# Designing a minibinder against an arginine-rich face of the ribonuclease P protein

Arginine is the signature residue of this site on the ribonuclease P protein component from Micrococcales. It recurs along both helices and strands, offering a charged tip for salt bridges and a long stem for packing. All structures and binding outcomes here are computed predictions, not laboratory measurements.

Target sequence: MLPAAHRLRRSVDFERTVRRGTRAGRPTLVVHLLADSGDGSGNPPQVGLVVSKAVGNAVHRNRVKRRIRASVAGYIGDLPRGACLVVRALPPAAGTSYHELDADLGSCLHRAARKAARGTRGDARPLPQAEAGTAGPSTGSAREPARSTNGGTAA

Starting binder, 86 residues: SRLKEIEKMMKNDAEEYKQAIKEGDEKEMKDLMYDAEITAAEWISYMLGNKPLDVNYSPEGLAKYFKKDPKLAKKFFKEFFKLVDQ

The two are predicted to dock like this:
Amino acid sequence: MLPAAHRLRRSVDFERTVRRGTRAGRPTLVVHLLADSGDGSGNPPQVGLVVSKAVGNAVHRNRVKRRIRASVAGYIGDLPRGACLVVRALPPAAGTSYHELDADLGSCLHRAARKAARGTRGDARPLPQAEAGTAGPSTGSAREPARSTNGGTAA
Amino acid sequence: SRLKEIEKMMKNDAEEYKQAIKEGDEKEMKDLMYDAEITAAEWISYMLGNKPLDVNYSPEGLAKYFKKDPKLAKKFFKEFFKLVDQ
């Protein structure tokens, strides 16, 4: 479970993360990552969850939220202090395995972090990414050409 | 502005896609194409006058959304690949 110290609570922080953060997606979820919140707080990384109504009723959405919190807990230590992360669940998240959900989250975090480093480095060196292998082979198979419903039926 | 934010996302997606081509990383290219489809959906939504929003970014949701306005989808990806080819 994700401790309260890591929970993004204010709507302004959600909005800022979504607006200013980098974004990456997989069929089960989308992430927004603001690697530097800019408020100078030095807080531990903050994570907010958004679960679309299309995922299902309140019971299904709460189950999805719990699974995402469990998955994020495994990545929270990789996020810099002051970072804000918003994870948006999509309808396939309700029907996918935990393993696939976790792999999608890792893939999204990897890509969002790379995009963030490009924006800050402009003229700087590439961010080393070789040690983050959790999102590796399993995430690539979910994005076939057309990409219509293949991810949505994986449950 | 919201349009500026969407255009920045498109540029970020295109730059990472260009890099994935240079590296020969087909898995990353597929993942980044999905990112570009999300950006396309946000752009189409904006161009149709919709509020900042609750677009269903799943493959099913994206496909239904692109079917609503295939000309805008074609326009987006034409511009996207121009950026990739720079």
């Amino acid at each position: 479970m994700l401790p309260a110290a890591h929970r993004l609570r204010r709507s302004v922080d959600f909005e800022r993360t979504v607006r200013r953060g980098t974004r990456a997606g997989r069929p089960t979820l989308v992430v927004h990552l603001l690697a530097d919140s800019g408020d100078g707080s030095g807080n531990p990384p903050q994570v907010g969850l958004v679960v679309s109504k299309a995922v299902g009723n309140a019971v299904h959405r709460n189950r999805v939220k719990r699974r995402i919190r469990a998955s994020v807990a495994g990545y929270i230590g990789d996020l810099p202090r002051g970072a804000c992360l918003v994870v948006r669940a999509l309808p396939p998240a309700a029907g996918t395995s935990y393993h696939e959900l976790d792999a999608d989250l890792g893939s999204c975090l990897h890509r969002a972090a790379r995009k963030a480093a490009r924006g800050t480095r402009g003229d700087a060196r590439p961010l080393p990414q070789a040690e983050a292998g959790t999102a590796g082979p399993s995430t690539g198979s979910a994005r076939e050409p057309a990409r219509s419903t293949n991810g949505g039926t994986a449950a | 502005s919201r349009l500026k934010e969407i255009e920045k996302m498109m540029k970020n997606d295109a730059e990472e896609y260009k890099q994935a081509i240079k590296e020969g990383d087909e898995k990353e290219m597929k993942d980044l194409m999905y990112d570009a489809e999300i950006t396309a959906a946000e752009w189409i939504s904006y161009m149709l006058g919709n509020k900042p929003l609750d677009v269903n970014y799943s493959p099913e949701g994206l496909a239904k959304y692109f079917k609503k306005d295939p000309k805008l989808a074609k326009k987006f990806f034409k511009e996207f690949f121009k950026l990739v080819d720079q």

The binder's first two helices present carboxylates to the target's Arg19, Arg23, Arg26, Arg111, Arg114, Lys115 and Arg118. Each variant is compared with the working design, the best so far.

## 1. Glu23Met

Should the binder carry Glu23Met, its predicted affinity holds about steady. Glu23, in helix 1, forms a salt bridge with the target's Arg114, whereas methionine finds no lasting partner. The bridge appears dispensable, perhaps because the binder's Glu16 also pairs with that arginine. The working design keeps glutamate.

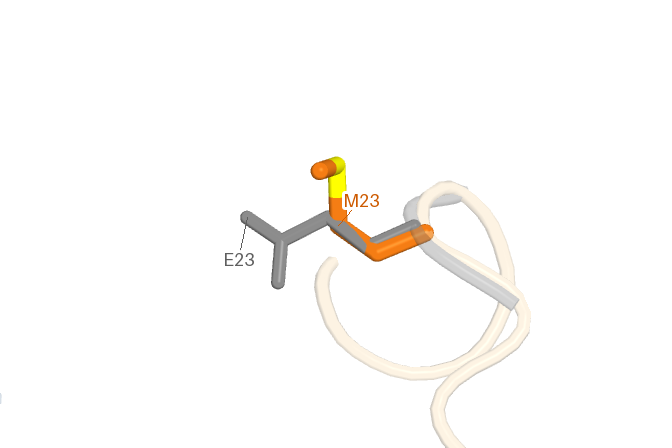
Glu23Met, with the old side chain gray and the new one orange; target residues, blue in these close-ups, are too distant to appear here. The close-ups each come from a single predicted structure, whose polar contacts are dashed; the discussion ignores those that don't recur across predictions.

## 2. Asp13Tyr

With Asp13Tyr, the modelled hold on the target loosens sharply. Asp13, in helix 1, pairs with the target's Lys115, and the variant cannot be placed on the target with confidence. Lost charge, added bulk or both may be responsible. Aspartate stays.

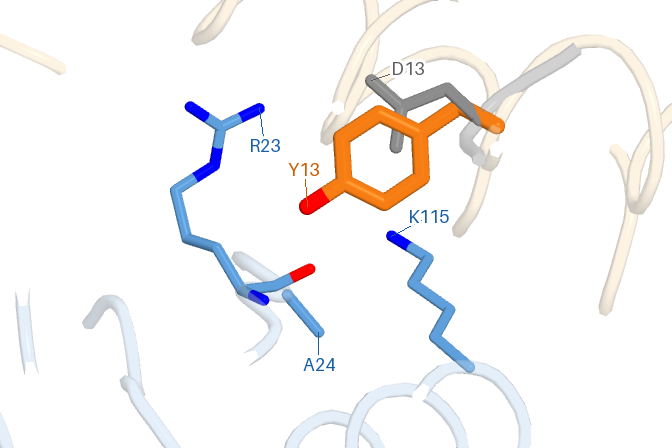
Asp13Tyr laid onto the earlier pose, beside the target's Arg23, Ala24 and Lys115.

## 3. Glu16Lys

The model estimates that Glu16Lys greatly diminishes binding. Glu16, in helix 1, bridges the target's Arg114 and Arg118 and rests against its Lys115. No reliable pose emerges with lysine, which would presumably be repelled by all three. The mutation is dropped.

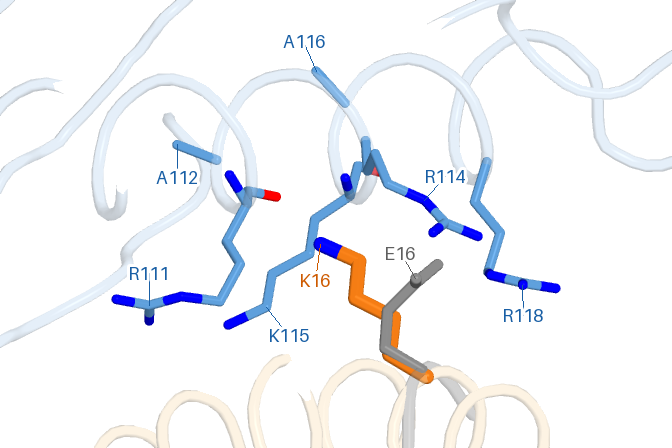
Glu16Lys laid onto the earlier pose, near the target's Arg111, Arg114, Lys115 and Arg118.

## 4. Leu62Ile

Should the binder carry Leu62Ile, its affinity is expected to rise. Neither side chain at this helix 3 position keeps contact with the target, but the pose shifts. The binder's Ile38 now packs against the target's Gly25, and its loop residue Pro52 meets the target's Arg19 and makes a backbone hydrogen bond to Arg88. The binder's Glu23 bridge is lost, as is the packing of its Ser58 on the target's Pro92.

Isoleucine branches closer to the backbone and may alter how the binder's own helix and loop settle. This variant becomes the working design.

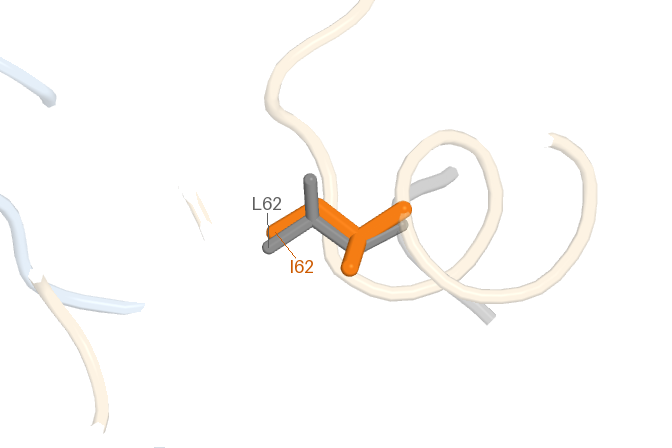
Leu62Ile, with no target residue close enough to draw.

## 5. Leu48Ile

With Leu48Ile, the predicted grip loosens. This helix 2 position has no steady target contact in either form. The binder's Glu23 bridge returns, but its Pro52 loses both new contacts and its Leu53 leaves the target's Val18. The same swap as before seems here to unsettle the neighboring loop, and Leu48 is retained.

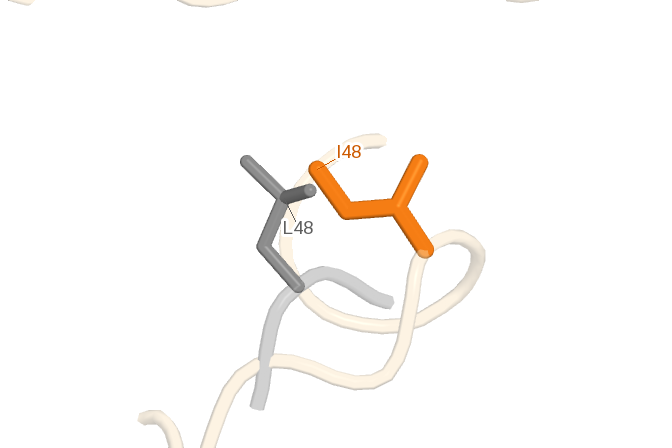
Leu48Ile, shown without any nearby target residue.

## 6. Glu42Asp

The model finds that Glu42Asp leaves binding about the same. Glu42, in helix 2, both packs against and forms a salt bridge with the target's Arg23. The shorter aspartate keeps only the bridge, in a different pose, suggesting that charge matters more here than reach. The working design is unchanged.

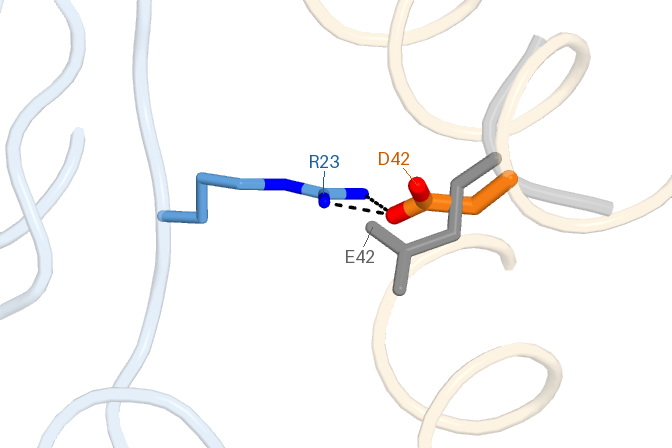
Glu42Asp beside the target's Arg23.

## 7. Glu79Asp

Should the binder carry Glu79Asp, its computed affinity falls. Neither acid engages the target from this helix 4 position. As the pose shifts, the binder's Glu28 gains a bridge to the target's Arg114, but Pro52 loses its contacts and Tyr57 stops packing on the target's Arg23. Aspartate suits helices less well than glutamate, which may explain the indirect effect. Glu79 stays.

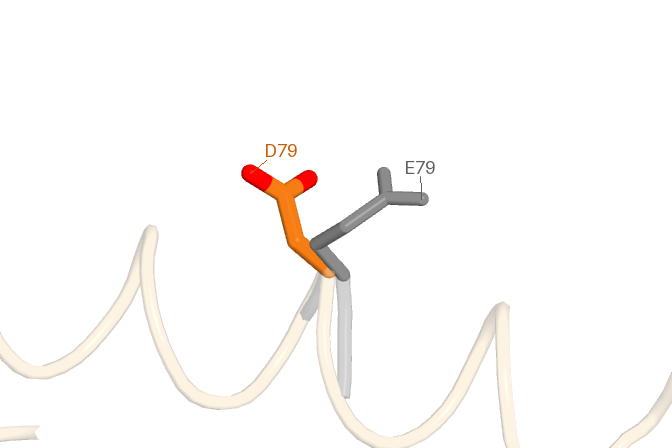
Glu79Asp, with no target residue within drawing range.

## 8. Glu5Arg

With Glu5Arg, the predicted hold weakens greatly. Glu5, in helix 1, packs and pairs with the target's Arg19; arginine instead puts a like charge beside it. The binder's Glu28 gains the same bridge as in the previous variant, but Ile38 leaves the target's Gly25, and Pro52 and Tyr57 lose hydrogen bonds to the target's Arg88 and Arg23, respectively. Repulsion probably displaces the binder. The mutation is set aside.

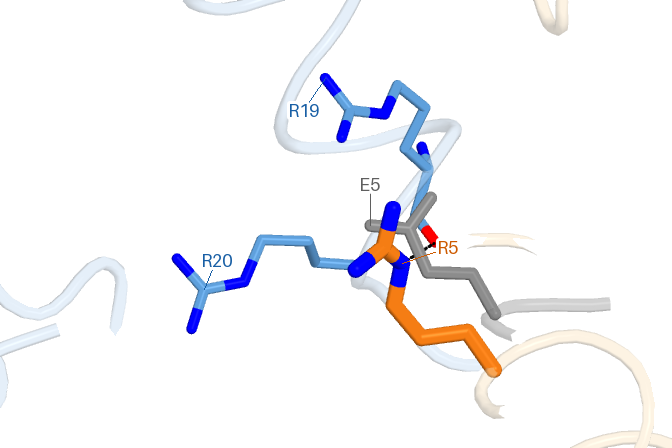
Glu5Arg with the target's Arg19 and Arg20.

## 9. Met10Ala

By the model's estimate, Met10Ala diminishes binding. Neither residue holds a target contact from this helix 1 position, and the binder's Glu23 bridge even returns. The contacts do not explain the decline, although methionine may support the binder's own fold. It is kept.

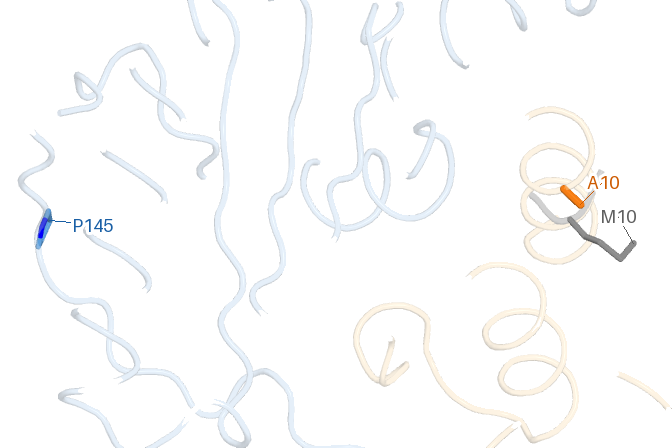
Met10Ala with the target's Pro145.

## 10. Lys27Ala

Should the binder carry Lys27Ala, its affinity is predicted to fall steeply. This helix 2 position has no persistent target partner before or after. Yet the pose shifts, separating the binder's Glu5 from the target's Arg19 and the binder's Glu15 from the target's Arg118. Why the penalty is so large is unclear. Lys27 remains.

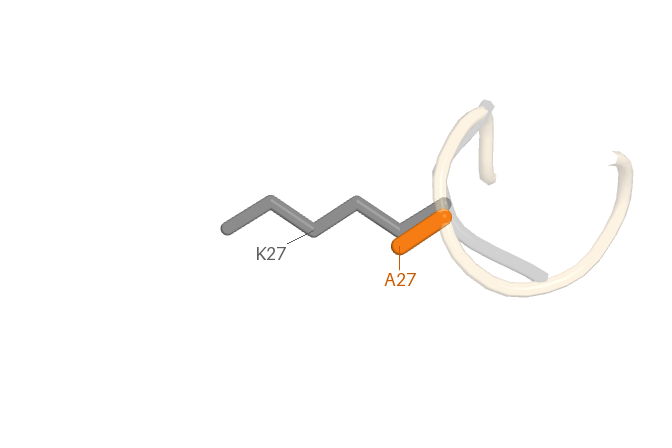
Lys27Ala, with no target residue near enough to show.

## 11. Arg2His

With Arg2His, the modelled hold loosens. Arg2, at the start of helix 1, only grazes the target's Arg19, whereas histidine forms a hydrogen bond to it. Meanwhile the binder's Tyr57 loses its packing against the target's Arg23 and His32, which may outweigh the local gain. The working design keeps arginine.

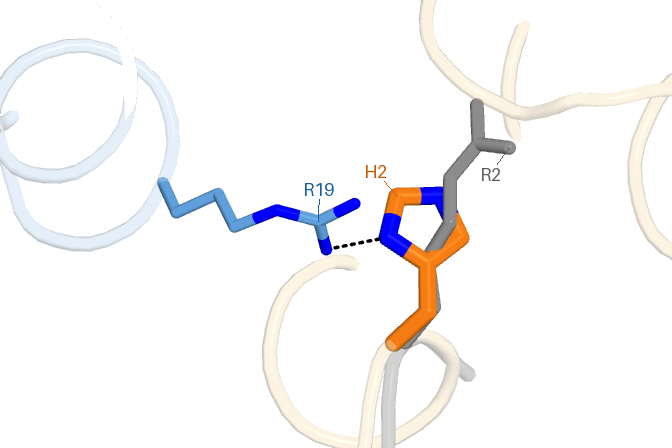
Arg2His beside the target's Arg19.

## 12. Asn12Leu

The model estimates that Asn12Leu boosts binding. Asn12, in helix 1, packs only against the target's Lys115, while leucine also reaches Arg118 and Gly119. The binder's Met9 settles against the target's Thr22 and Lys115. Its Glu5 gives up the target's Arg19 to pack on Arg20, and its Glu16 stops packing on Lys115.

Leucine probably suits the hydrocarbon stems of lysine and arginine better than a polar amide does, and it also favors a helix. The mutation joins Leu62Ile in the working design.

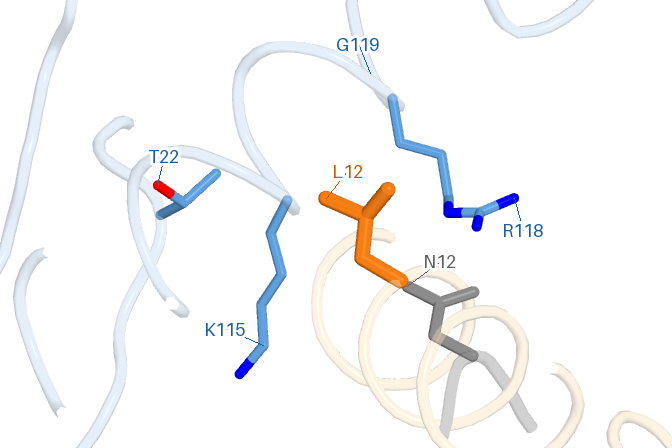
Asn12Leu among the target's Thr22, Lys115, Arg118 and Gly119.

## 13. Asp31Glu

Should the binder carry Asp31Glu, its expected affinity barely moves. Asp31, in helix 2, bridges the target's Arg26 and Arg111. Glutamate keeps the bridge and packing with Arg111 and makes a hydrogen bond to the target's Ser107, but lets go of Arg26. The exchange appears roughly even, and aspartate stays.

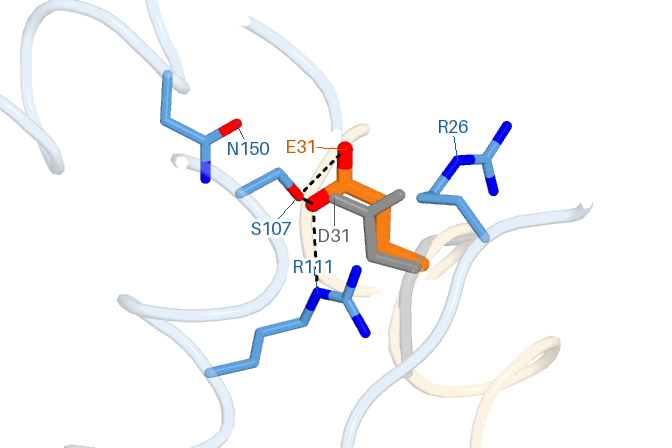
Asp31Glu near the target's Arg26, Ser107 and Arg111.

## 14. Pro70Ile

With Pro70Ile, the predicted hold is essentially unchanged. Neither residue makes a lasting target contact from helix 4. The pose shifts, costing the binder's Glu5 and Met9 some packing and its Asp31 the bridge to the target's Arg111, without an evident penalty. Proline is retained.

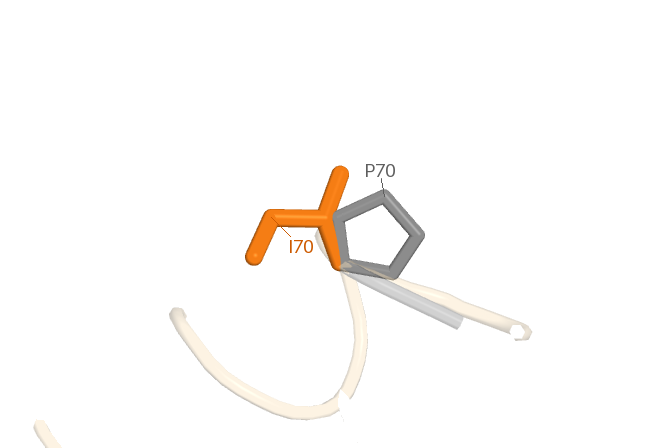
Pro70Ile, with no target residue close enough to appear.

## 15. Ile38Leu

The model indicates that Ile38Leu strengthens binding. Both side chains pack from helix 2 against the target's Arg23 and Gly25, so the contacts alone do not explain the gain. Leucine may fit better over the glycine, where the strand's backbone is exposed, or may stabilize the helix. The mutation is kept.

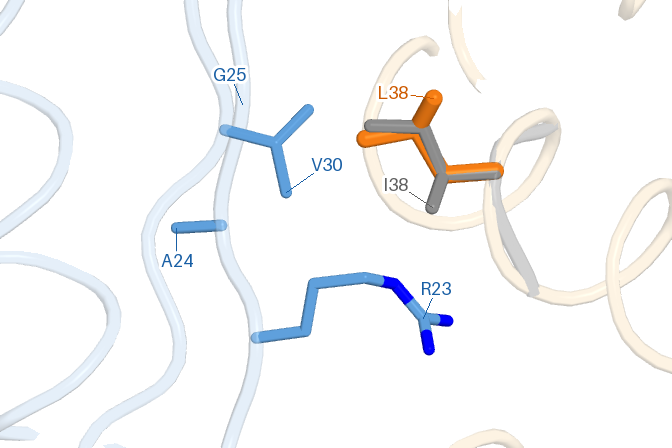
Ile38Leu against the target's Arg23, Ala24, Gly25 and Val30.

## What the target asks of a binder

The best design combines Asn12Leu, Ile38Leu and Leu62Ile. Its interface is modelled with confidence, and it is predicted to bind far better than the starting binder.

Final sequence: SRLKEIEKMMKLDAEEYKQAIKEGDEKEMKDLMYDAELTAAEWISYMLGNKPLDVNYSPEGIAKYFKKDPKLAKKFFKEFFKLVDQ

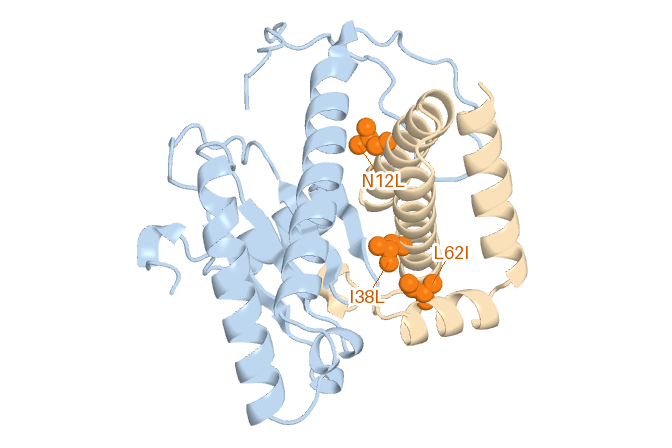
The final complex, with the target pale blue, the binder pale orange and the side chains changed from the start as orange spheres.

The predictions favor acids facing the target's basic residues. The binder's Asp13 pairs with the target's Lys115, and its Glu16 with Arg114 and Arg118. Its Asp35, which was not varied, bridges the target's Arg111 and Lys115. Either acid serves at binder position 31, facing the target's Arg111, and at 42, facing Arg23.

Between these charges, the predictions favor leucine at binder position 12, against the target's Lys115 and Arg118, and at 38, over Arg23 and Gly25. The binder's Tyr34 covers the target's Gly25 to Pro27. Its loop completes the interface: Pro52, Leu53 and Val55 make backbone hydrogen bonds to the target's Arg88, while Tyr57 packs among the target's Arg23, Val30, His32, Arg88 and Leu90.

The predictions disfavor positive charge at binder positions 5 and 16, tyrosine at 13 and histidine at 2. They also caution against treating residues without target contacts as free to change, favoring the binder's Met10, Lys27, Leu48, Ile62 and Glu79 over the alternatives tried.